The starting design is an antibody Fv that sits across helices, loops and strands of holo-[acyl-carrier-protein] synthase from Bacillales. Every complex described here is a computed model, and every binding outcome is a prediction drawn from such models rather than a measurement.

Target sequence: MIVGIGIDLVEMQRIKEMIEKQPKFLDRILTENEMTVFHSLSKKRQVEFLAGRFAAKEACSKAFGTGIGKEISFQDIEILNDEKGKPILKVDFPYIAHISITHTEHYAAAQVVFEEIR

Starting design: VH: QVQLVQSGAEVKKPGSSVKVSCKASGYTAAISKISWVRQAPGQGLEWMGRISSVTGIINYAQKFQGRVTITADKSTSTAYMELSSLRSEDTAVYYCARWDHSLRPESSKLYWGQGTTVTVSS VL: QSVLTQPPSASGTPGQRVTISCSGSSSNSDDIYVNWYQQLPGTAPKLLIYDDDDRPRGVPDRFSGSKSGTSASLAISGLQSEDEADYYCAAYDWKKGIEVFGGGIKLTVL

The predicted pose of the binder on its target:
Amino acid sequence: MIVGIGIDLVEMQRIKEMIEKQPKFLDRILTENEMTVFHSLSKKRQVEFLAGRFAAKEACSKAFGTGIGKEISFQDIEILNDEKGKPILKVDFPYIAHISITHTEHYAAAQVVFEEIR
Amino acid sequence: QVQLVQSGAEVKKPGSSVKVSCKASGYTAAISKISWVRQAPGQGLEWMGRISSVTGIINYAQKFQGRVTITADKSTSTAYMELSSLRSEDTAVYYCARWDHSLRPESSKLYWGQGTTVTVSS
Amino acid sequence: QSVLTQPPSASGTPGQRVTISCSGSSSNSDDIYVNWYQQLPGTAPKLLIYDDDDRPRGVPDRFSGSKSGTSASLAISGLQSEDEADYYCAAYDWKKGIEVFGGGIKLTVL
């Protein structure tokens, strides 16, 4: 049974400006493991990665029903790719998380679905 | 609202171990980022370590490396700190605290347990 | 592991602006975030400033933080009698995931 769904859309230009002007913002959004991946990427890919993770974490909090900052924060959510390149969302609560992330030149979008564990 | 409730005061002999619990109430993810801080009588604060259950990362202060073990039990929303090979200088109040790394300015950012007094005496 | 140095005490009078300093020995200040804590007698510490200069909810804007190099400052404007407390800086190294507290400073309001 699906217990929550969230979607978020973020402007790539907003993320590019954050990277350039507010570097401590990265440390607030990305986990240590995500930051390691981020630093291994080209500058263009860094914008795409951060935009995707930001959208995914916002979508996660919307699916959770409270939004970021009340009962869940950016650091409570981790999204890393498996060996096939599929994003895997990890959050410490009793539901199965499904996630998809996409982007265009101007936007990144993410959708999160939570499902009951049998 | 997140609340952190710690186990009661303990009196221990030198050389023994103590395990302090920190139970989070409120929401399930409340224990995902738990830090441990202690304060000896009349002394300053000492950071002991932190667990992030979502990343699986546990960090210890160098001073306590090898004596402290920090764990979490998600099913009971409880974090634990165990300190071994106790000495009289380990007499202190031990606090757990939860960090909220939200970008929203309306967050309190840090929630504290009430503290647990551990007395080490022979 | 870094060492943080704070003066042992400071004082001020009501209405004044007081600045409390905190200095470290670490050479890599880009990886360091400074937090500030207030502790009243017999209570758990309270977060005043996190990540150098941000205030959590419920902390008045007369408290402000700043960082330059290996030094950090907590400023309290419009000093009030209830500001009499112990104040701690702490350095958080986000790459290592380690935090170190300063020795604390007792602020007296005269």

Numbering is sequential along each chain; binder residues are marked heavy or light, and unmarked residues belong to the target. Heavy CDR-H1 and CDR-H2 gather around Gln75, Asp76 and Asp92, while CDR-H3 reaches toward Phe25 and Phe74. Acidic residues of light CDR-L2 face Lys24 and Arg28.

The first mutant combines heavy Y27I with light Y33I/Y50F. Heavy Tyr27 rests against Glu71, light Tyr33 touches Lys24 and hydrogen-bonds to Asp27, and light Tyr50 lies against Arg28. Relative to the starting design, predicted binding deteriorates, and the edits are dropped. No reliable pose emerges, and the loss cannot be assigned to any one tyrosine.

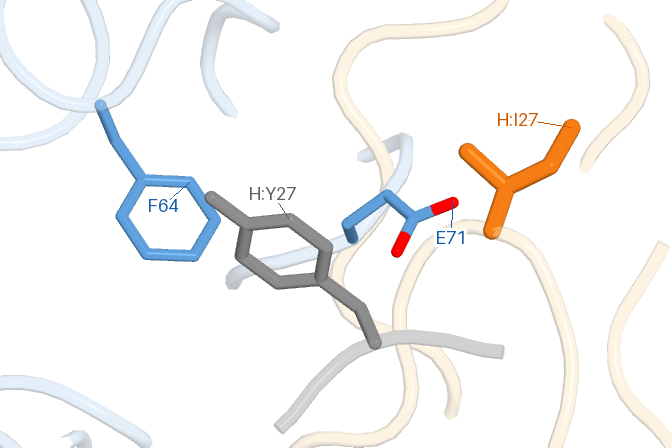
Heavy Y27I is laid onto the earlier pose, with the old side chain gray, the new one orange, and target Phe64 and Glu71 blue. Each close-up shows one of several predicted models, with close polar atoms joined by dashes; the description keeps to bonds found in a majority of the models.

Heavy V54D replaces a valine that touches Asp76 and Lys90 and makes a backbone hydrogen bond to the latter. The computed call is that binding is down, so valine stays. The pose is uncertain, but a carboxylate would plausibly be repelled by Asp76 and its acidic neighbors.

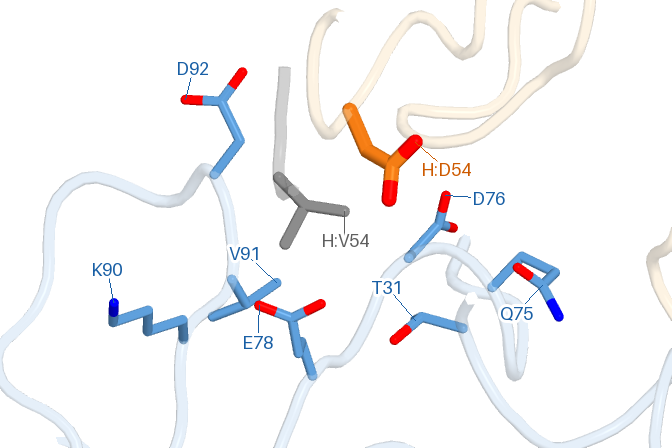
Heavy V54D is shown with target Asp76, Glu78, Lys90 and Asp92.

Heavy T55R/R98K alters a threonine lying against Thr31 and Glu78 and an arginine salt-bridged to Asp76. Relative to the running best, this mutant is predicted to bind worse, and it is set aside. Without a dependable pose, the contacts offer no explanation.

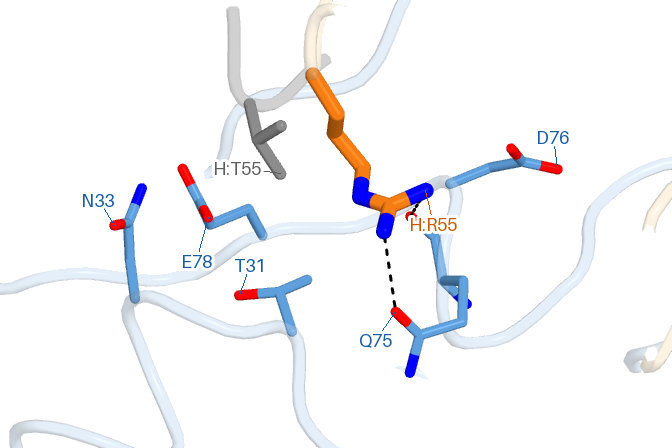
Heavy T55R is shown with target Thr31, Asn33 and Glu78.

Heavy L103D puts a charge in place of a leucine nestled among Phe25, Arg28, Ile29, Phe54 and Phe74. With this edit, binding is expected to increase, and the mutant becomes the running best. Of those contacts, the aspartate keeps only Phe25. Giving up hydrophobic burial is usually costly, and the contacts do not explain the gain.

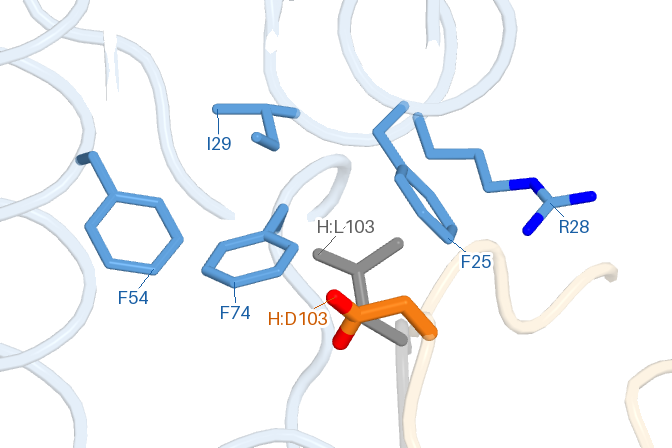
Heavy L103D is shown among target Phe25, Arg28, Ile29, Phe54 and Phe74.

Heavy Y27W comes with light D51H. In the running best, heavy Tyr27 hydrogen-bonds to Asp76 and the Glu71 backbone, while light Asp51 pairs with Arg28 and makes a backbone hydrogen bond to Lys24. Predicted binding deteriorates sharply, and neither edit is kept. The pose is unresolved, but losing either the tyrosine hydroxyl or the aspartate charge could contribute.

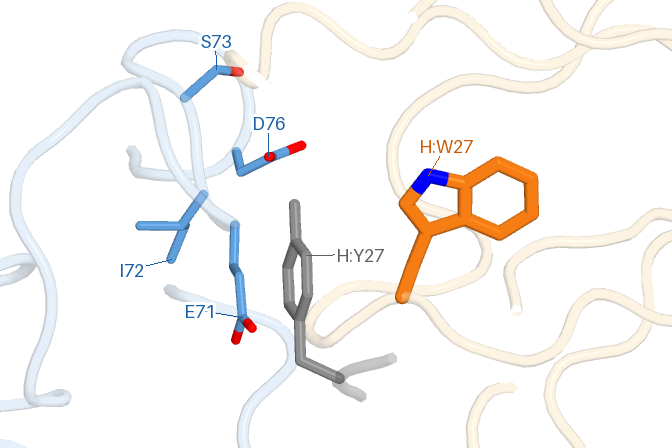
Heavy Y27W is shown with target Glu71, Ile72, Ser73 and Asp76.

Heavy T55Q/S107Y changes the threonine beside Thr31 and Glu78 and a serine that only grazes Gly69. Here the computed call is that binding is far up, and both edits are carried forward. Heavy Gln55 keeps Thr31 and adds backbone-mediated hydrogen bonds with Asn33 and Gln75, whereas heavy Tyr107 finds no stable partner. Elsewhere, heavy Arg104 loses a salt bridge to Glu58. The longer reach of glutamine may explain the gain, although neither edit is tested alone.

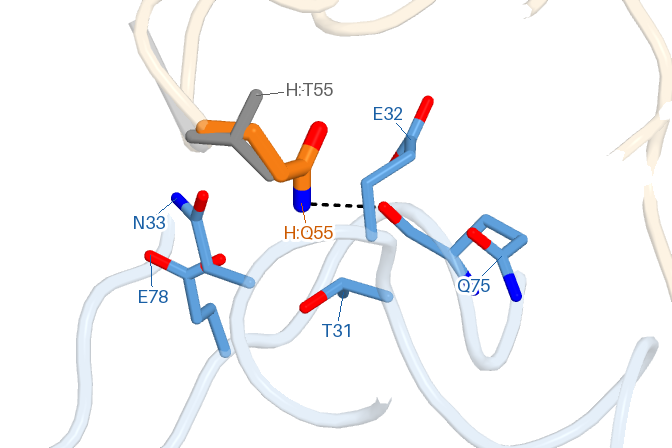
Heavy T55Q is shown with target Thr31, Asn33, Gln75 and Glu78.

Heavy K33R/D103L/R104Y spans two loops. Heavy Lys33 pairs with Glu32 and hydrogen-bonds to Gln75; heavy Asp103 now touches Phe74 and pairs with Arg14, but lies near the like-charged Glu58; heavy Arg104 has no lasting contact. The mutant is predicted to bind better than the running best, and replaces it. Heavy Arg33 engages Ser73, Gln75 and Asp76, the restored leucine regains its hydrophobic cluster, and heavy Tyr104 has no steady partner in this model. The arginine network and renewed burial may both help, but the credit cannot be divided, particularly as aspartate outranked leucine in the earlier background.

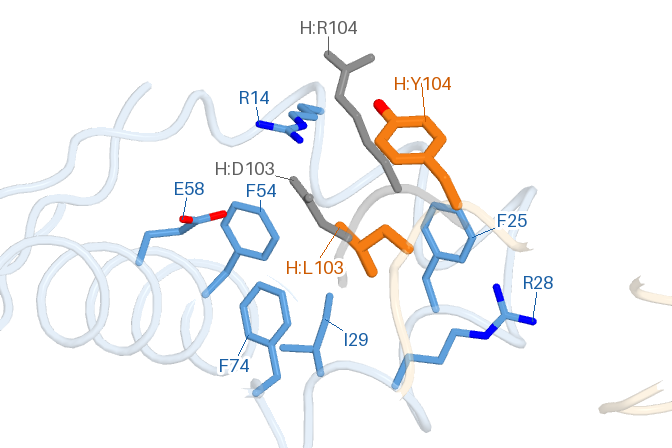
Heavy D103L/R104Y is shown with target Arg14, Phe25, Phe54, Glu58 and Phe74.

Light Y33L removes a tyrosine that leans on Asp27 and hydrogen-bonds to it. Once this edit is made, binding is expected to increase, giving a new running best. The leucine lies against Lys24, while heavy His101 gains contact with Asp27 and light Trp94 with Thr36. A smaller side chain may let neighboring loops settle closer. Isoleucine here belonged to a losing mutant, but its companion edits prevent a direct comparison.

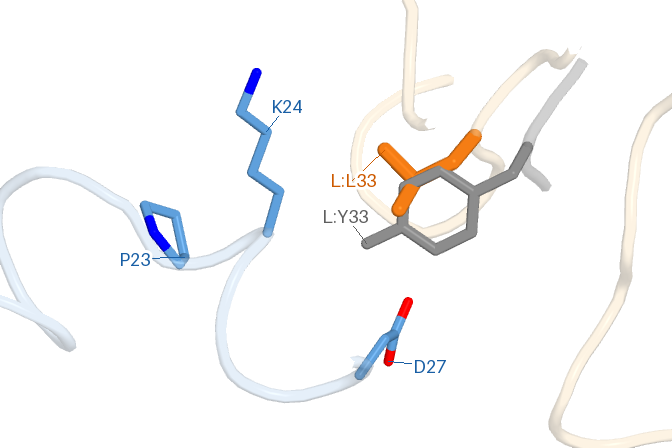
Light Y33L is shown with target Pro23, Lys24 and Asp27.

Heavy R50N/Y104H is combined with light W94A. In the running best, heavy Arg50 pairs with Glu32, heavy Tyr104 now hydrogen-bonds to Glu58 and touches Ile68 and Phe74, and light Trp94 covers Met35, Thr36 and His39. Modeled binding deteriorates greatly, and the edits are discarded. Neither new heavy residue holds a contact, and light Ala94 touches only Asp27. The lost salt bridge and aromatic surfaces are all plausible causes.

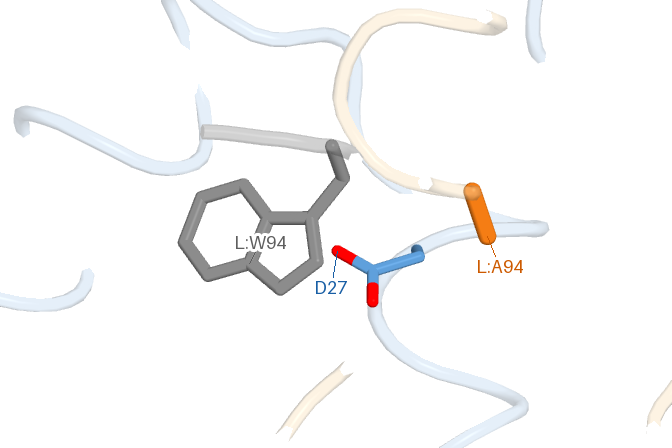
Light W94A is shown near target Asp27, with the old binder laid onto the new pose.

Light D54R reverses the charge of an aspartate that bridges Lys24 and Arg28. The prediction is that binding is far down, so aspartate stays. The arginine reaches Phe25 but sits close to Arg28. Although light Asp52 picks up Lys24, exchanging attraction for repulsion at this basic patch probably dominates.

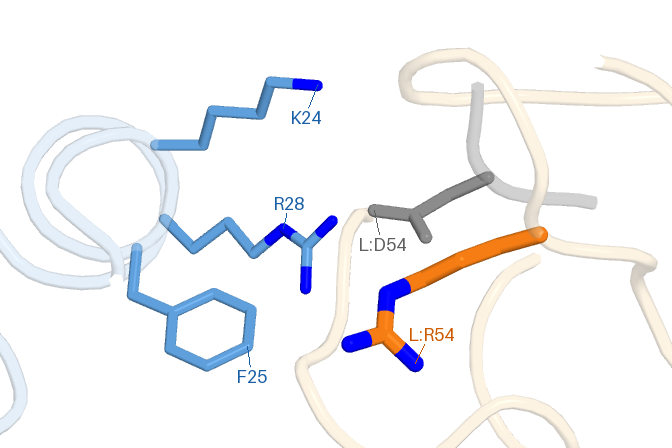
Light D54R is shown with target Lys24, Phe25 and Arg28.

Heavy T28M/R33L changes a threonine that skims Phe64, Glu71, Asp92 and Phe93, and the arginine that engages Ser73, Gln75 and Asp76. Relative to the running best, the mutant is predicted to bind far worse, and it is not kept. Heavy Met28 settles against Phe93 and Pro94, while heavy Leu33 retains only Gln75. The added nonpolar contact apparently cannot repay the lost hydrogen bond and salt bridge.

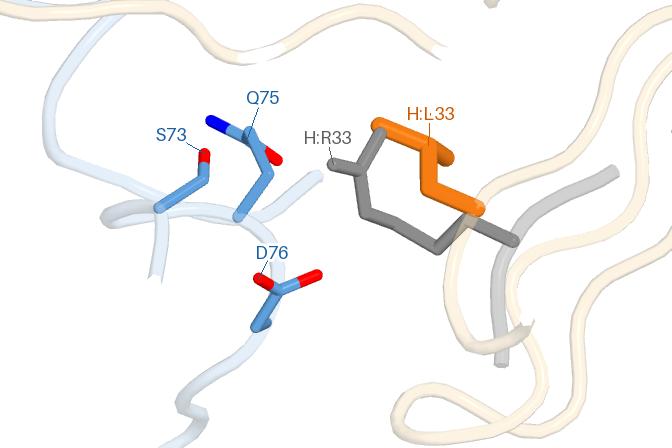
Heavy R33L is shown with target Ser73, Gln75 and Asp76.

Heavy R98K, now on its own, exchanges one cationic partner of Asp76 for another. With lysine in place, binding is expected to decrease, so arginine is retained. The salt bridge survives, but heavy Arg33 switches from Asp76 to Glu32, and heavy Val54 and His101 each lose some contact. This suggests that the guanidinium group organizes its surroundings in a way that charge alone does not.

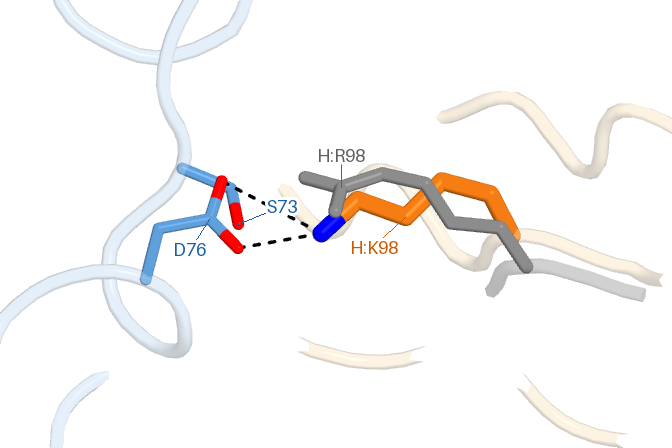
Heavy R98K is shown with target Ser73 and Asp76.

Heavy G26D/R33G/H101R alters a glycine at the edge of Glu71, the arginine spanning Ser73, Gln75 and Asp76, and a histidine that touches Asp27 and Arg28 and makes a backbone hydrogen bond to Gln75. Predicted binding deteriorates steeply, and the running best stands. Heavy Asp26 and Gly33 make no lasting contact, while heavy Arg101 pairs with Asp27 but approaches Arg28. That repulsion and the missing heavy Arg33 side chain may both contribute.

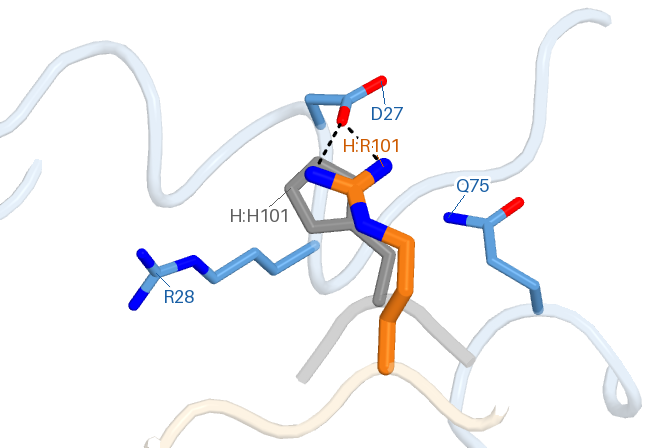
Heavy H101R is shown with target Asp27, Arg28 and Gln75.

Heavy S102D replaces a serine in glancing contact with Arg28, Ile68 and Phe74. The computed call is that binding is down, and serine stays. The aspartate also merely brushes the target, and light Trp94 loses Thr36. A likely cost is the partial desolvation of a charge that gains no salt bridge.

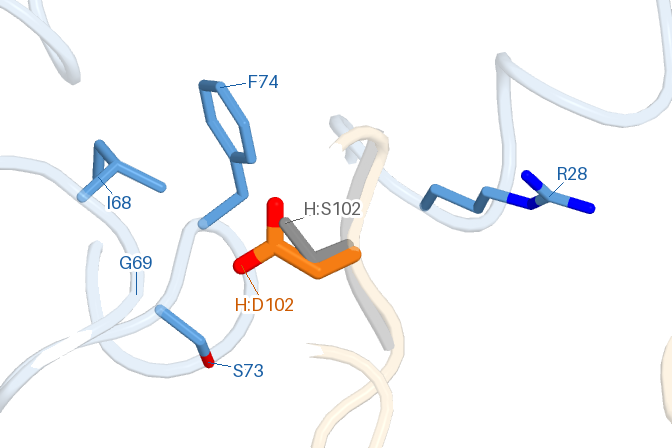
Heavy S102D is shown with target Arg28, Ile68, Gly69, Ser73 and Phe74.

Heavy R33I/S102D changes the same serine together with the arginine that holds Ser73, Gln75 and Asp76. This mutant is predicted to bind far worse than the running best and is dropped. Heavy Ile33 keeps only Gln75, heavy Asp102 just grazes Arg28, and heavy Tyr104 loses its hydrogen bond to Glu58. The fall exceeds that for heavy S102D alone, which points to the value of the polar contacts of heavy Arg33.

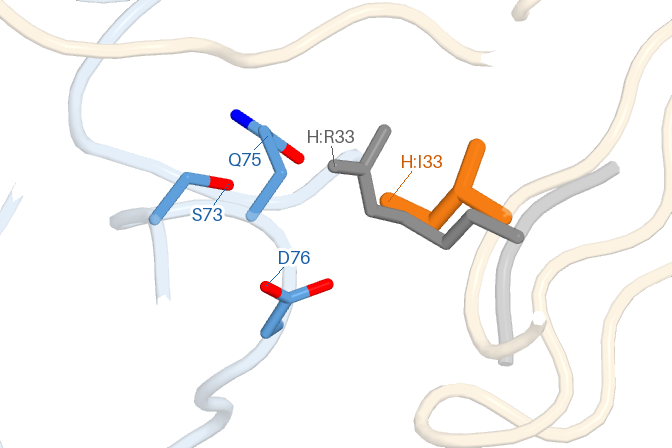
Heavy R33I is shown with target Ser73, Gln75 and Asp76.

The best design overall carries heavy K33R/T55Q/R104Y/S107Y and light Y33L. It has a confidently modeled interface and is predicted to bind far better than the start.

Final design: VH: QVQLVQSGAEVKKPGSSVKVSCKASGYTAAISRISWVRQAPGQGLEWMGRISSVQGIINYAQKFQGRVTITADKSTSTAYMELSSLRSEDTAVYYCARWDHSLYPEYSKLYWGQGTTVTVSS VL: QSVLTQPPSASGTPGQRVTISCSGSSSNSDDILVNWYQQLPGTAPKLLIYDDDDRPRGVPDRFSGSKSGTSASLAISGLQSEDEADYYCAAYDWKKGIEVFGGGIKLTVL

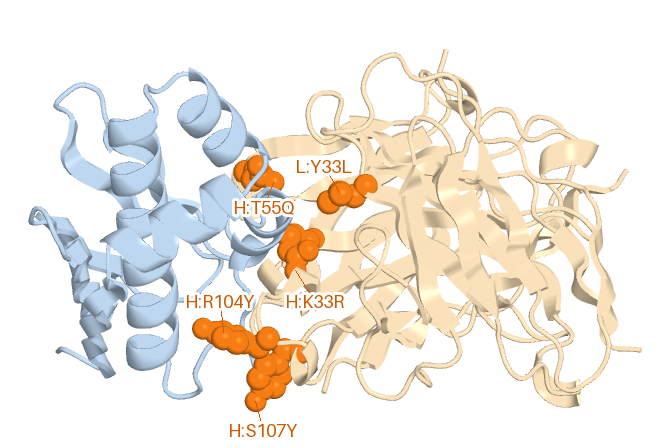
The whole final complex is shown with the target pale blue, the binder pale orange, and side chains that differ from the start as orange spheres.

Against this target, the predictions favor a binder that matches two oppositely charged regions. On the acidic side, heavy Arg33 and Arg98 converge on Asp76, heavy Arg50 meets Glu32, and heavy Lys74 meets Asp92. Nearby, nonpolar heavy Val54 and hydrogen-bonding heavy Gln55 fit without adding charge. On the basic side, light Asp51, Asp53 and Asp54 answer Lys24 and Arg28, with the clearest evidence at light position 54.

The favored design also places leucine at light position 33 and aromatic rings at heavy positions 27, 104 and 107 and light position 94, although those rings are only tested alongside other edits. Heavy Leu103 fills the phenylalanine-rich cluster, but leucine is not shown to be required. The predictions disfavor acids at heavy positions 54 and 102, a cation at light position 54, lysine at heavy position 98, and combinations that trade heavy Arg33 for glycine or an aliphatic side chain.